Interviewer: Which surface does the nanobody cover on this bacterial HEPN domain-containing protein? Here are the sequences, each numbered sequentially rather than by an antibody scheme.

Target: MTEEVAALVKYRLQAAQDSLEEAELLLKEEKYRGAMNRVYYSMFYATLALLATRQLSAAKHSGVMSLFHKEFVKAGVFPKEVAKFLTIAFDLRTKSDYKDVMAPAKERVEELLGDAKVFVAKSREVAEELLTMRNVDNSSSGLESTGLIRGFTL

Starting nanobody: QVQLVESGGGLVQAGGSLRLSCAASGRTFIKNVMGWFRQAPGKEREFVAAIARIVGLAYYADSVKGRFTISRDNAKNTVYLQMNSLKPEDTAVYYCAAIQYKFGEDYDELIEYWGQGTQVTVSS

This is the structural model for those sequences.
Amino acid sequence: MTEEVAALVKYRLQAAQDSLEEAELLLKEEKYRGAMNRVYYSMFYATLALLATRQLSAAKHSGVMSLFHKEFVKAGVFPKEVAKFLTIAFDLRTKSDYKDVMAPAKERVEELLGDAKVFVAKSREVAEELLTMRNVDNSSSGLESTGLIRGFTL
Amino acid sequence: QVQLVESGGGLVQAGGSLRLSCAASGRTFIKNVMGWFRQAPGKEREFVAAIARIVGLAYYADSVKGRFTISRDNAKNTVYLQMNSLKPEDTAVYYCAAIQYKFGEDYDELIEYWGQGTQVTVSS
């Protein structure tokens, strides 16, 4: 049970990292629209990893945003100044979905890729700490407990 | 290499207070979680309290909530356990721990560093 949560978190963080690497390659190939898409998904997958530490999910991207902001940002678990990078990328994706949009400039892609790297790194740190807390809160089952971290996520 | 040194244990009357300290040495003050555990004779080690660095929250076993307070001083690489309203059932060896869960390529690691322990004895 705890191992299943950790495996899902790890899988989603790996998907986030793969998306960053794809964005880097697409940027080198001057495929700016594609690179920006991978920038967004890198942060989206990292957010899904964070939600998995709390066994939270949503069917829509906007639902994922709402849960992330409520359970991580408002709760003080994830820094607001880093969380805004996801918001910016989500807003840009939403605009692209609704109308014809020119490919983003190279400099804009480089900026958001840098922001996404910060977001993904912070998400890994927070996820590892939350899984650590799960392992220390084991009053009835030992250090490798399957229970959720008390007082924070439970 | 991380070493943890507990201090502040001793003998105290029921209803009294003690403050335990755990100083971490070496280059890595564990950046994730510091905690206190205790073990009474003939019993399994049990969780007492933990404090996260990044998340900034503290967690307590039900048996110590409202009586014990964990805190950390990052500048001194030290974690504290303030124990108030002590009871005879709090008698145990108290261990400081530094714990980090890390994702790995092949397998994940649970990295644990433990202090030597400090005796706390609460007399009636």
């Amino acid at each position: 049970m705890t191992e299943e949560v950790a495996a899902l978190v790890k899988y989603r963080l790996q998907a986030a990292q793969d998306s960053l690497e794809e964005a880097e390659l697409l940027l080198k190939e001057e495929k700016y629209r594609g690179a920006m898409n991978r920038v967004y998904y890198s942060m989206f997958y990292a957010t899904l990893a964070l939600l998995a530490t709390r066994q939270l999910s949503a069917a829509k991207h906007s639902g994922v945003m709402s849960l992330f902001h409520k359970e991580f940002v408002k709760a003080g678990v994830f820094p607001k100044e880093v969380a805004k990078f996801l918001t910016i990328a989500f807003d840009l994706r939403t605009k692209s979905d609704y109308k014809d949009v020119m490919a983003p400039a190279k400099e804009r892609v480089e900026e958001l890729l840098g922001d996404a790297k910060v977001f993904v790194a912070k998400s890994r740190e927070v996820a590892e700490e939350l899984l650590t807390m799960r392992n220390v809160d084991n009053s009835s089952s030992g250090l490798e407990s399957t229970g959720l971290i008390r007082g924070f996520t439970l | 290499q991380v070493q943890l040194v507990e201090s502040g244990g001793g003998l105290v009357q029921a209803g009294g207070s003690l403050r335990l300290s755990c100083a971490a040495s070496g280059r890595t003050f564990i950046k994730n979680v510091m905690g206190w555990f205790r073990q009474a004779p003939g019993k399994e080690r049990e969780f007492v309290a933990a404090i996260a660095r990044i998340v900034g929250l503290a967690y307590y076993a039900d048996s110590v909530k409202g009586r014990f307070t964990i805190s950390r001083d990052n500048a001194k690489n030290t974690v504290y356990l303030q124990m108030n309203s002590l009871k005879p059932e709090d008698t145990a060896v108290y261990y400081c721990a530094a714990i980090q869960y890390k994702f790995g390529e092949d397998y994940d690691e649970l990295i644990e560093y433990w202090g030597q322990g400090t005796q706390v004895t609460v007399s009636s």

Designer: Mostly a helical stretch of the target from E125 to V136, along with V9, K10 and L13 near its N-terminus and V77 in a loop. The binder's CDR2 gathers around target E129 and M133, while CDR3 lies across L131 and T132 and reaches K10. Every structure and binding change here is a computational prediction, not an observation.

Interviewer: What happens with I54L/Y101A/K102F in the binder?

Designer: Predicted affinity is far lower, and the variant has no reliable pose. In the starting design, I54 in CDR2 rests against target E125 and E129, Y101 in CDR3 covers L131 and T132, and K102 only grazes E128. Alanine would give up most of the tyrosine's contact area, a plausible cause, though the edits cannot be separated. The start remains the template, the best design so far.

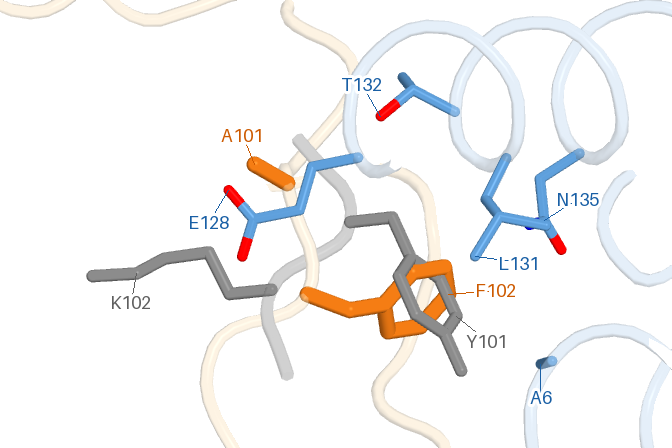
Y101A and K102F, laid onto the starting pose near target E128, L131 and T132, with old side chains gray, new ones orange and target residues blue. In every panel, a dashed line is a polar contact in that particular model; the text goes by what most predictions agree on, which may be fewer bonds.

Interviewer: And A52T/Y101R/Y107E?

Designer: That ranks worse, again with an uncertain pose, and is dropped. Binder A52 sits against target E129 and M133, where threonine may crowd it, and arginine at 101 would bring a charge beside nonpolar L131. Y107 has no regular contact to lose.

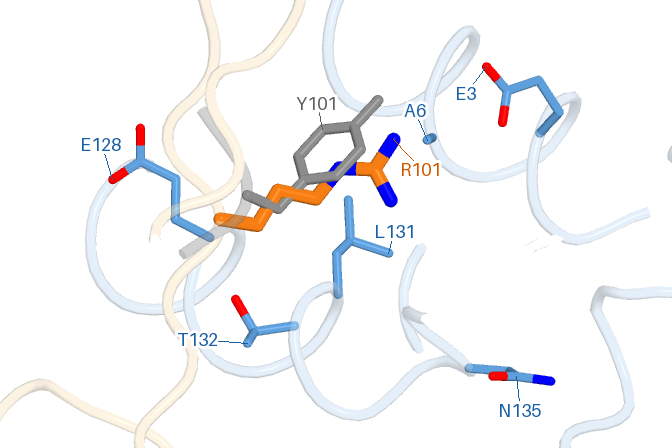
Y101R near target E128, L131 and T132.

Interviewer: What about A58T/D106S?

Designer: It is a better predicted binder and becomes the template. Neither position, 58 in CDR2 or 106 in CDR3, touches the target consistently before or after. The pose shifts and binder Y59 leaves target M133, but the contacts don't explain the gain.

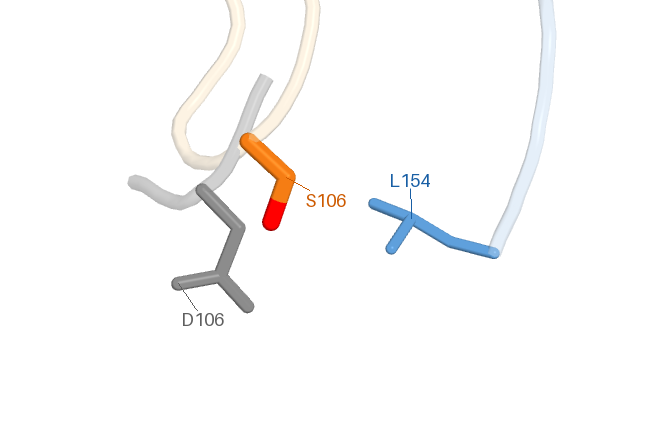
D106S with target L154.

Interviewer: How does N32S/E112F fare?

Designer: Predicted affinity is higher, so both edits stay. In CDR3, E112 gives up a hydrogen bond to target S139 and a salt bridge to R150, and the phenylalanine lies against S139 instead. Position 32 in CDR1 makes no lasting contact either way. Binder R53 gains salt bridges to E125 and E129, though it also nears the like-charged K122. That pairing may help offset the contacts lost here and elsewhere.

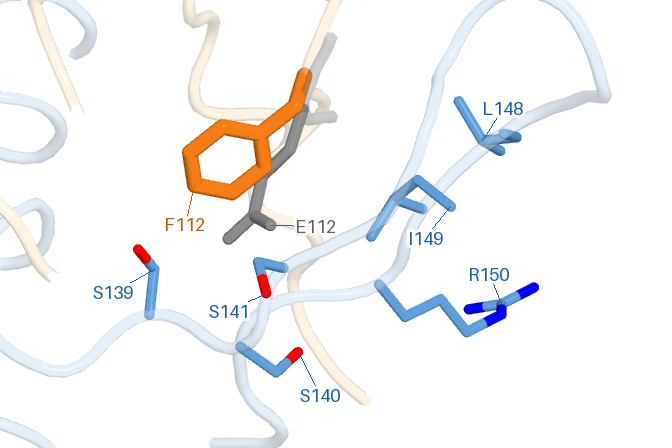
E112F near target S139, I149 and R150.

Interviewer: What does V33I/Y107L do?

Designer: It is expected to be a much weaker binder, and the template stands. Binder V33, in CDR1, nestles against target E129, T132 and M133, whereas Y107 only brushes R150. Isoleucine may be too large for that spot, but no dependable pose emerges to show it.

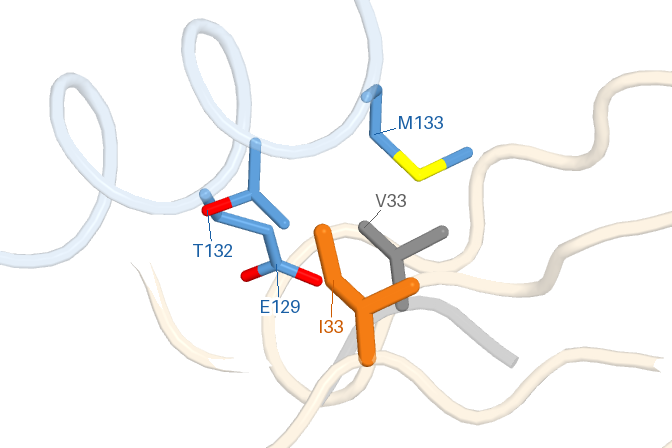
V33I beside target E129, T132 and M133.

Interviewer: And V33I/V55A/G104Y?

Designer: This ranks far worse and is discarded, its pose unresolved. In the template, binder V55 skims target G76, and the backbone of G104 hydrogen-bonds to K10, an arrangement tyrosine could disturb. Still, V33I is common to both large drops from this template, which makes crowding at 33 a suspect.

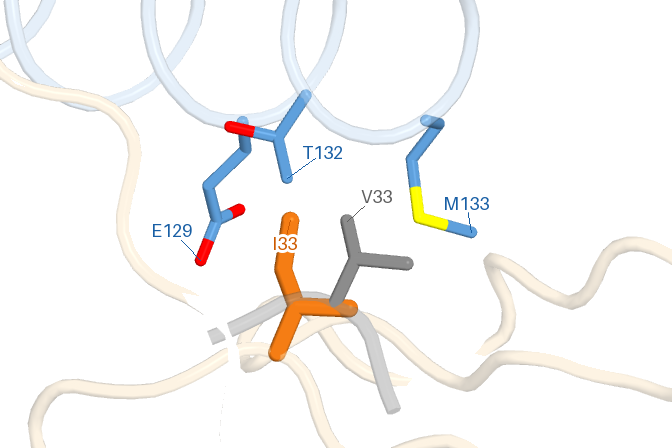
V33I with target E129, T132 and M133.

Interviewer: What comes of V55T/Y101T/Y113N?

Designer: A poorer predicted binder, which is not kept. Binder T55 gains contact with target V77 and hydrogen bonds to E129, and position 113 stays out of contact. T101 hydrogen-bonds to T132 but lacks the tyrosine's packing on L131 and T132. I infer that the new polar contacts may not repay that lost cover.

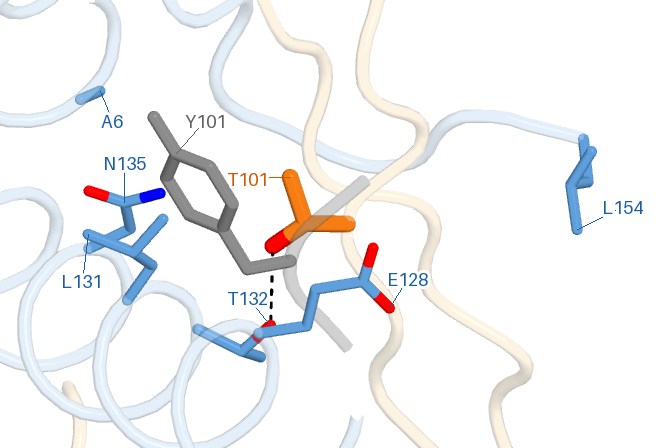
Y101T near target L131 and T132.

Interviewer: How about Y101L/F103W/D108F, all in CDR3?

Designer: Predicted affinity rises, and this is the new template. Binder L101 lies against target E128 and L131, giving up the tyrosine's contacts with T132. W103 loses L13 but adds A6 and V9, and hydrogen-bonds to E128, as its ring NH allows. F108 replaces a marginal aspartate and covers A6, L131 and N135. All three now meet L131, suggesting a shared hydrophobic cluster, though no single edit can take the credit.

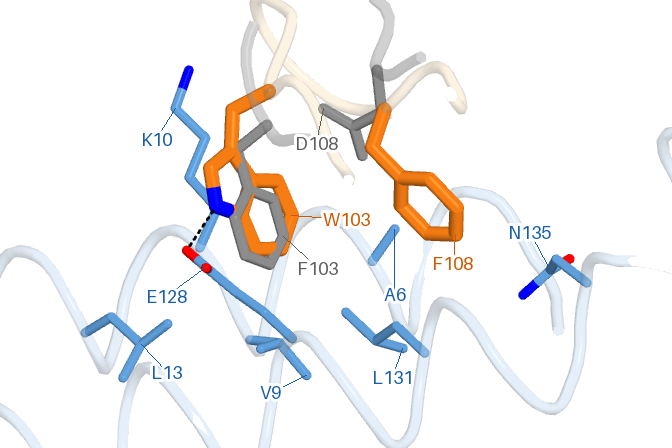
F103W and D108F among target A6, V9, K10, E128, L131 and N135.

Interviewer: What about V55I/E105T?

Designer: It ranks about the same, so the template is unchanged. Binder I55 keeps the valine's contacts with target V77 and V126 and extends to L130, with no evident benefit. Position 105 hydrogen-bonds to K10 through its backbone, which threonine supplies as well as glutamate.

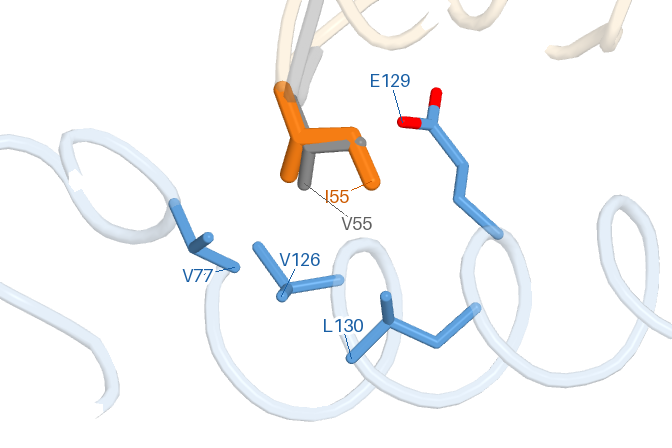
V55I beside target V77, V126, E129 and L130.

Interviewer: And T58Y/Y107R/Y113G?

Designer: Predicted affinity is essentially unchanged, and none of these carries forward. The pose shifts, binder Y58 reaches target T153, and R107 forms a salt bridge with E3, while G113 loses a faint contact with R150. Salt bridges at an interface's edge often add little, because water competes for both charges.

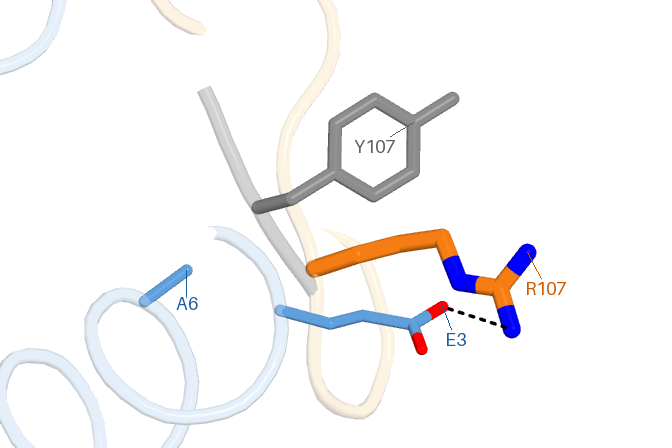
Y107R near target E3 and A6.

Interviewer: What does I54T/S106G give?

Designer: A comparable predicted binder, so the template holds. Binder T54 adds a side-chain hydrogen bond to target E129 but loses the isoleucine's packing on E125. Position 106 remains peripheral, and the backbone bond from binder E105 to target K10 disappears. The gains and losses may cancel.

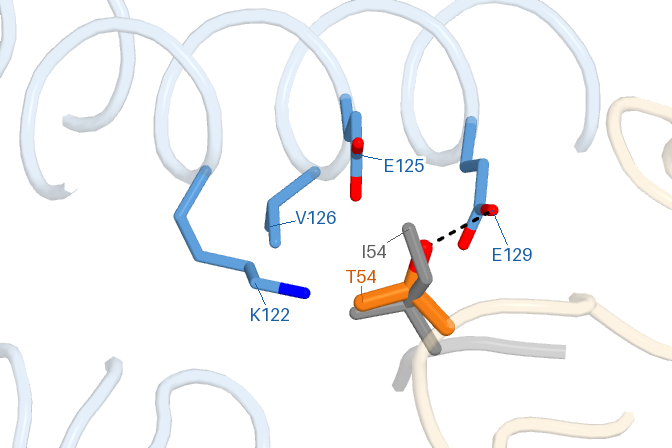
I54T near target K122, E125 and E129.

Interviewer: How does R53K/G56P/Y107G do?

Designer: It is expected to be a stronger binder and takes over as the template. In CDR2, K53 preserves the backbone hydrogen bond to target E129, and P56 settles against G76, which glycine did not. Proline may also stiffen the loop. Position 107 just brushes A6 with or without its ring, so the proline is an appealing but unproven explanation.

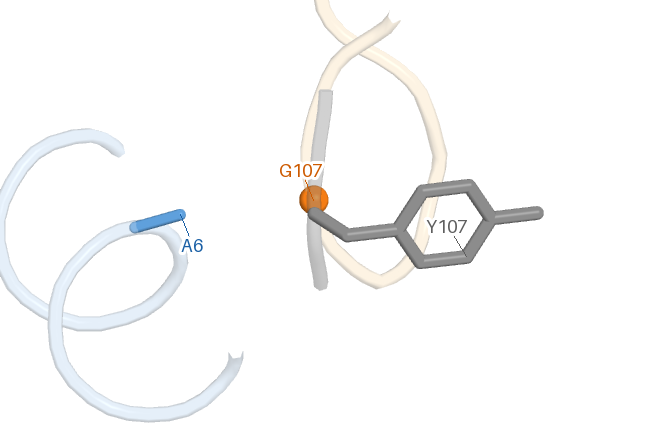
Y107G near target A6.

Interviewer: And K31L/I54T?

Designer: That ranks better, and both edits are kept. Binder T54 now hydrogen-bonds to both target E125 and E129 and touches K122, so its hydroxyl suits this charged patch. In CDR1, L31 loses the lysine's slight contact with E125. Since I54T brought no net gain alongside S106G, the difference could lie in K31L or in the remodelled CDR2.

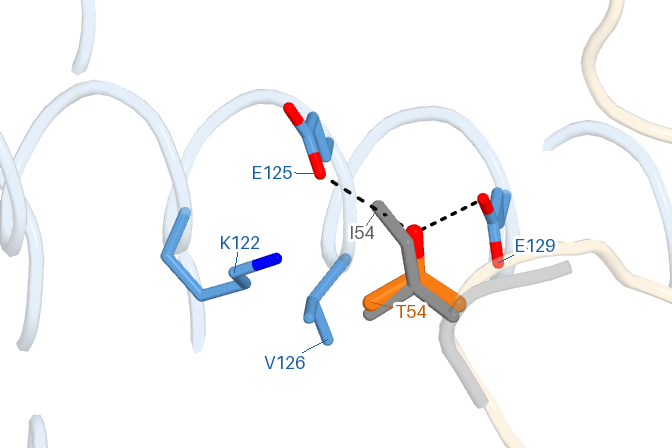
I54T among target K122, E125, V126 and E129.

Interviewer: What about L57D/L110Q/Y113H?

Designer: Predicted affinity is lower, and the variant is set aside. Binder Q110 keeps contact with target N135 but trades the leucine's packing on T132 for a hydrogen bond to its backbone. D57 puts a charge near nonpolar L130 and M133, and H113 loses a glancing contact with G147. Either of the first two could be costly, since polar groups must shed water to approach a surface.

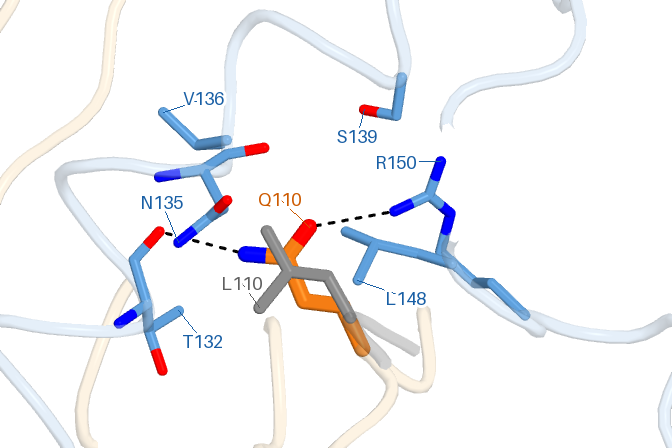
L110Q near target T132, N135 and V136.

Interviewer: What happens with I51T/P56G/L110F?

Designer: It ranks worse, leaving the template in place. Reverting binder P56 to glycine removes the contact with target G76. F110 keeps T132 and N135 and adds S139, but binder I99 loses V136, perhaps displaced by the ring. Position 51 stays at the fringe of M133. The result fits a useful proline without isolating it.

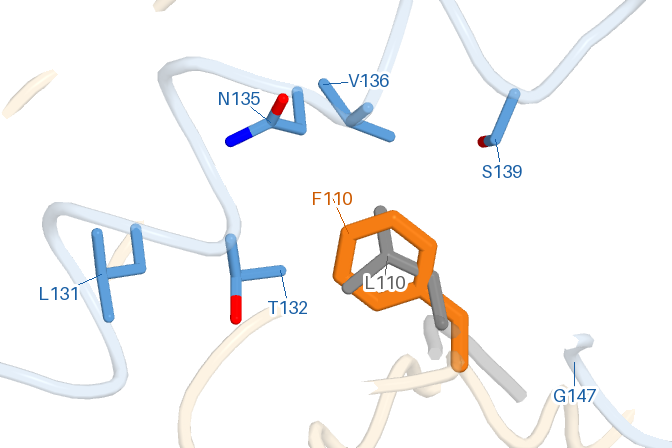
L110F near target T132, N135, V136 and S139.

Interviewer: And V33A/V55I?

Designer: There is no real change in predicted affinity, so it is not adopted. Binder A33 withdraws from target E129 and only skims T132 and M133, while I55 again reaches L130. The pose shifts, and binder K53 forms a salt bridge with E125. Position 33 seems to tolerate shrinking better than growing.

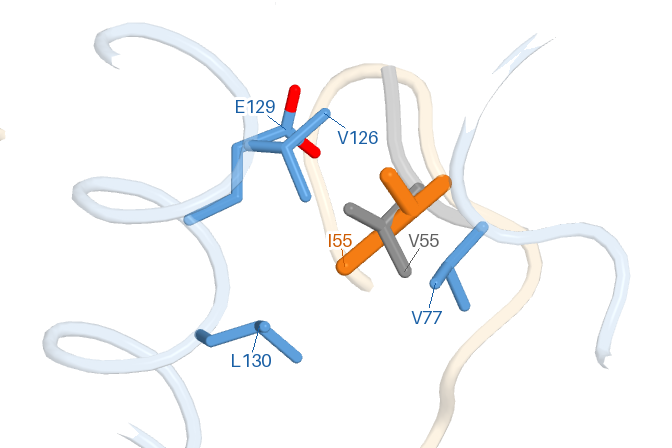
V55I with target V77, V126, E129 and L130.

Interviewer: How does V55A/L110V/F112N fare?

Designer: It is expected to be a weaker binder and is dropped. Binder A55 keeps its backbone bond to target E129 but loses V77 and V126. V110 only grazes T132 and N135, and N112 leaves S139. Each edit removes nonpolar bulk and loosens a contact, which probably accounts for the decline.

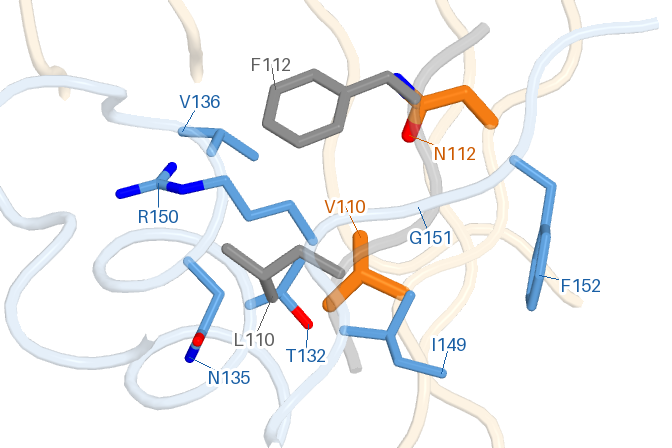
L110V and F112N near target T132, N135, I149 and R150.

Interviewer: What about F29S/V33A/Q100E?

Designer: This is a better predicted binder and becomes the template. Positions 29 in CDR1 and 100 in CDR3 have no persistent target contact before or after. A33 again pulls back, and now binder S32 lies against target E129 and T132, hydrogen-bonding to T132, while T54 loses its bond to E125. Alanine may make room for the serine, but V33A gave no gain with V55I, so the other edits may matter.

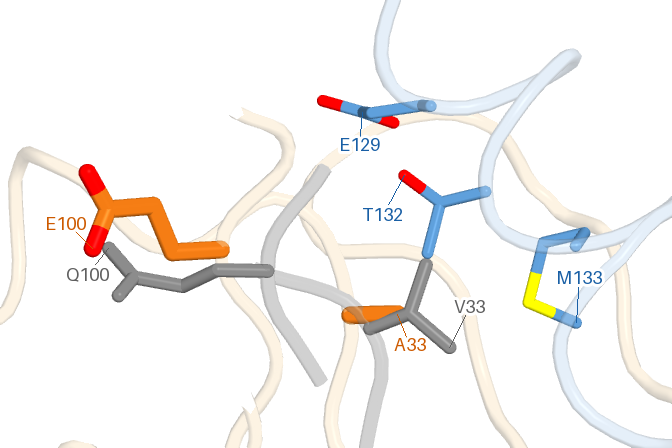
V33A and Q100E, with target E129, T132 and M133.

Interviewer: Which design is best overall?

Designer: That last variant, which ranks far better than the start and has a confidently predicted interface. It carries F29S/K31L/N32S/V33A/R53K/I54T/G56P/A58T/Q100E/Y101L/F103W/D106S/Y107G/D108F/E112F.

Its sequence is: QVQLVESGGGLVQAGGSLRLSCAASGRTSILSAMGWFRQAPGKEREFVAAIAKTVPLTYYADSVKGRFTISRDNAKNTVYLQMNSLKPEDTAVYYCAAIELKWGESGFELIFYWGQGTQVTVSS

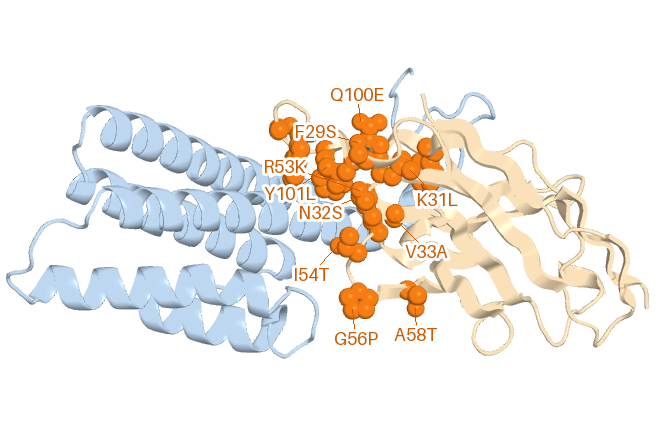
The whole final complex, with the target pale blue, the binder pale orange and side chains that differ from the start as orange spheres.

Interviewer: So what does this target want from a binder?

Designer: The predictions favor a hydrophobic CDR3 cluster around target L131: leucine at binder 101, tryptophan at 103, which also hydrogen-bonds to E128, and phenylalanine at 108. The backbone at 104 and 105 holds target K10. Farther along the helix, they favor leucine at 110 against T132 and N135 and phenylalanine at 112 against S139, with binder F47, A50 and I99 covering V136.

Target E129 anchors CDR2 through backbone hydrogen bonds. Around it, the predictions favor small polar side chains at binder 32 and 54, alanine at 52, valine or isoleucine at 55 against target V77 and V126, and proline at 56 against G76.

They argue against enlarging binder 33, putting small or charged residues at 101, shrinking 55, or replacing L110, though these edits always come in combination. Extra salt bridges at the edge bring no reliable predicted gain.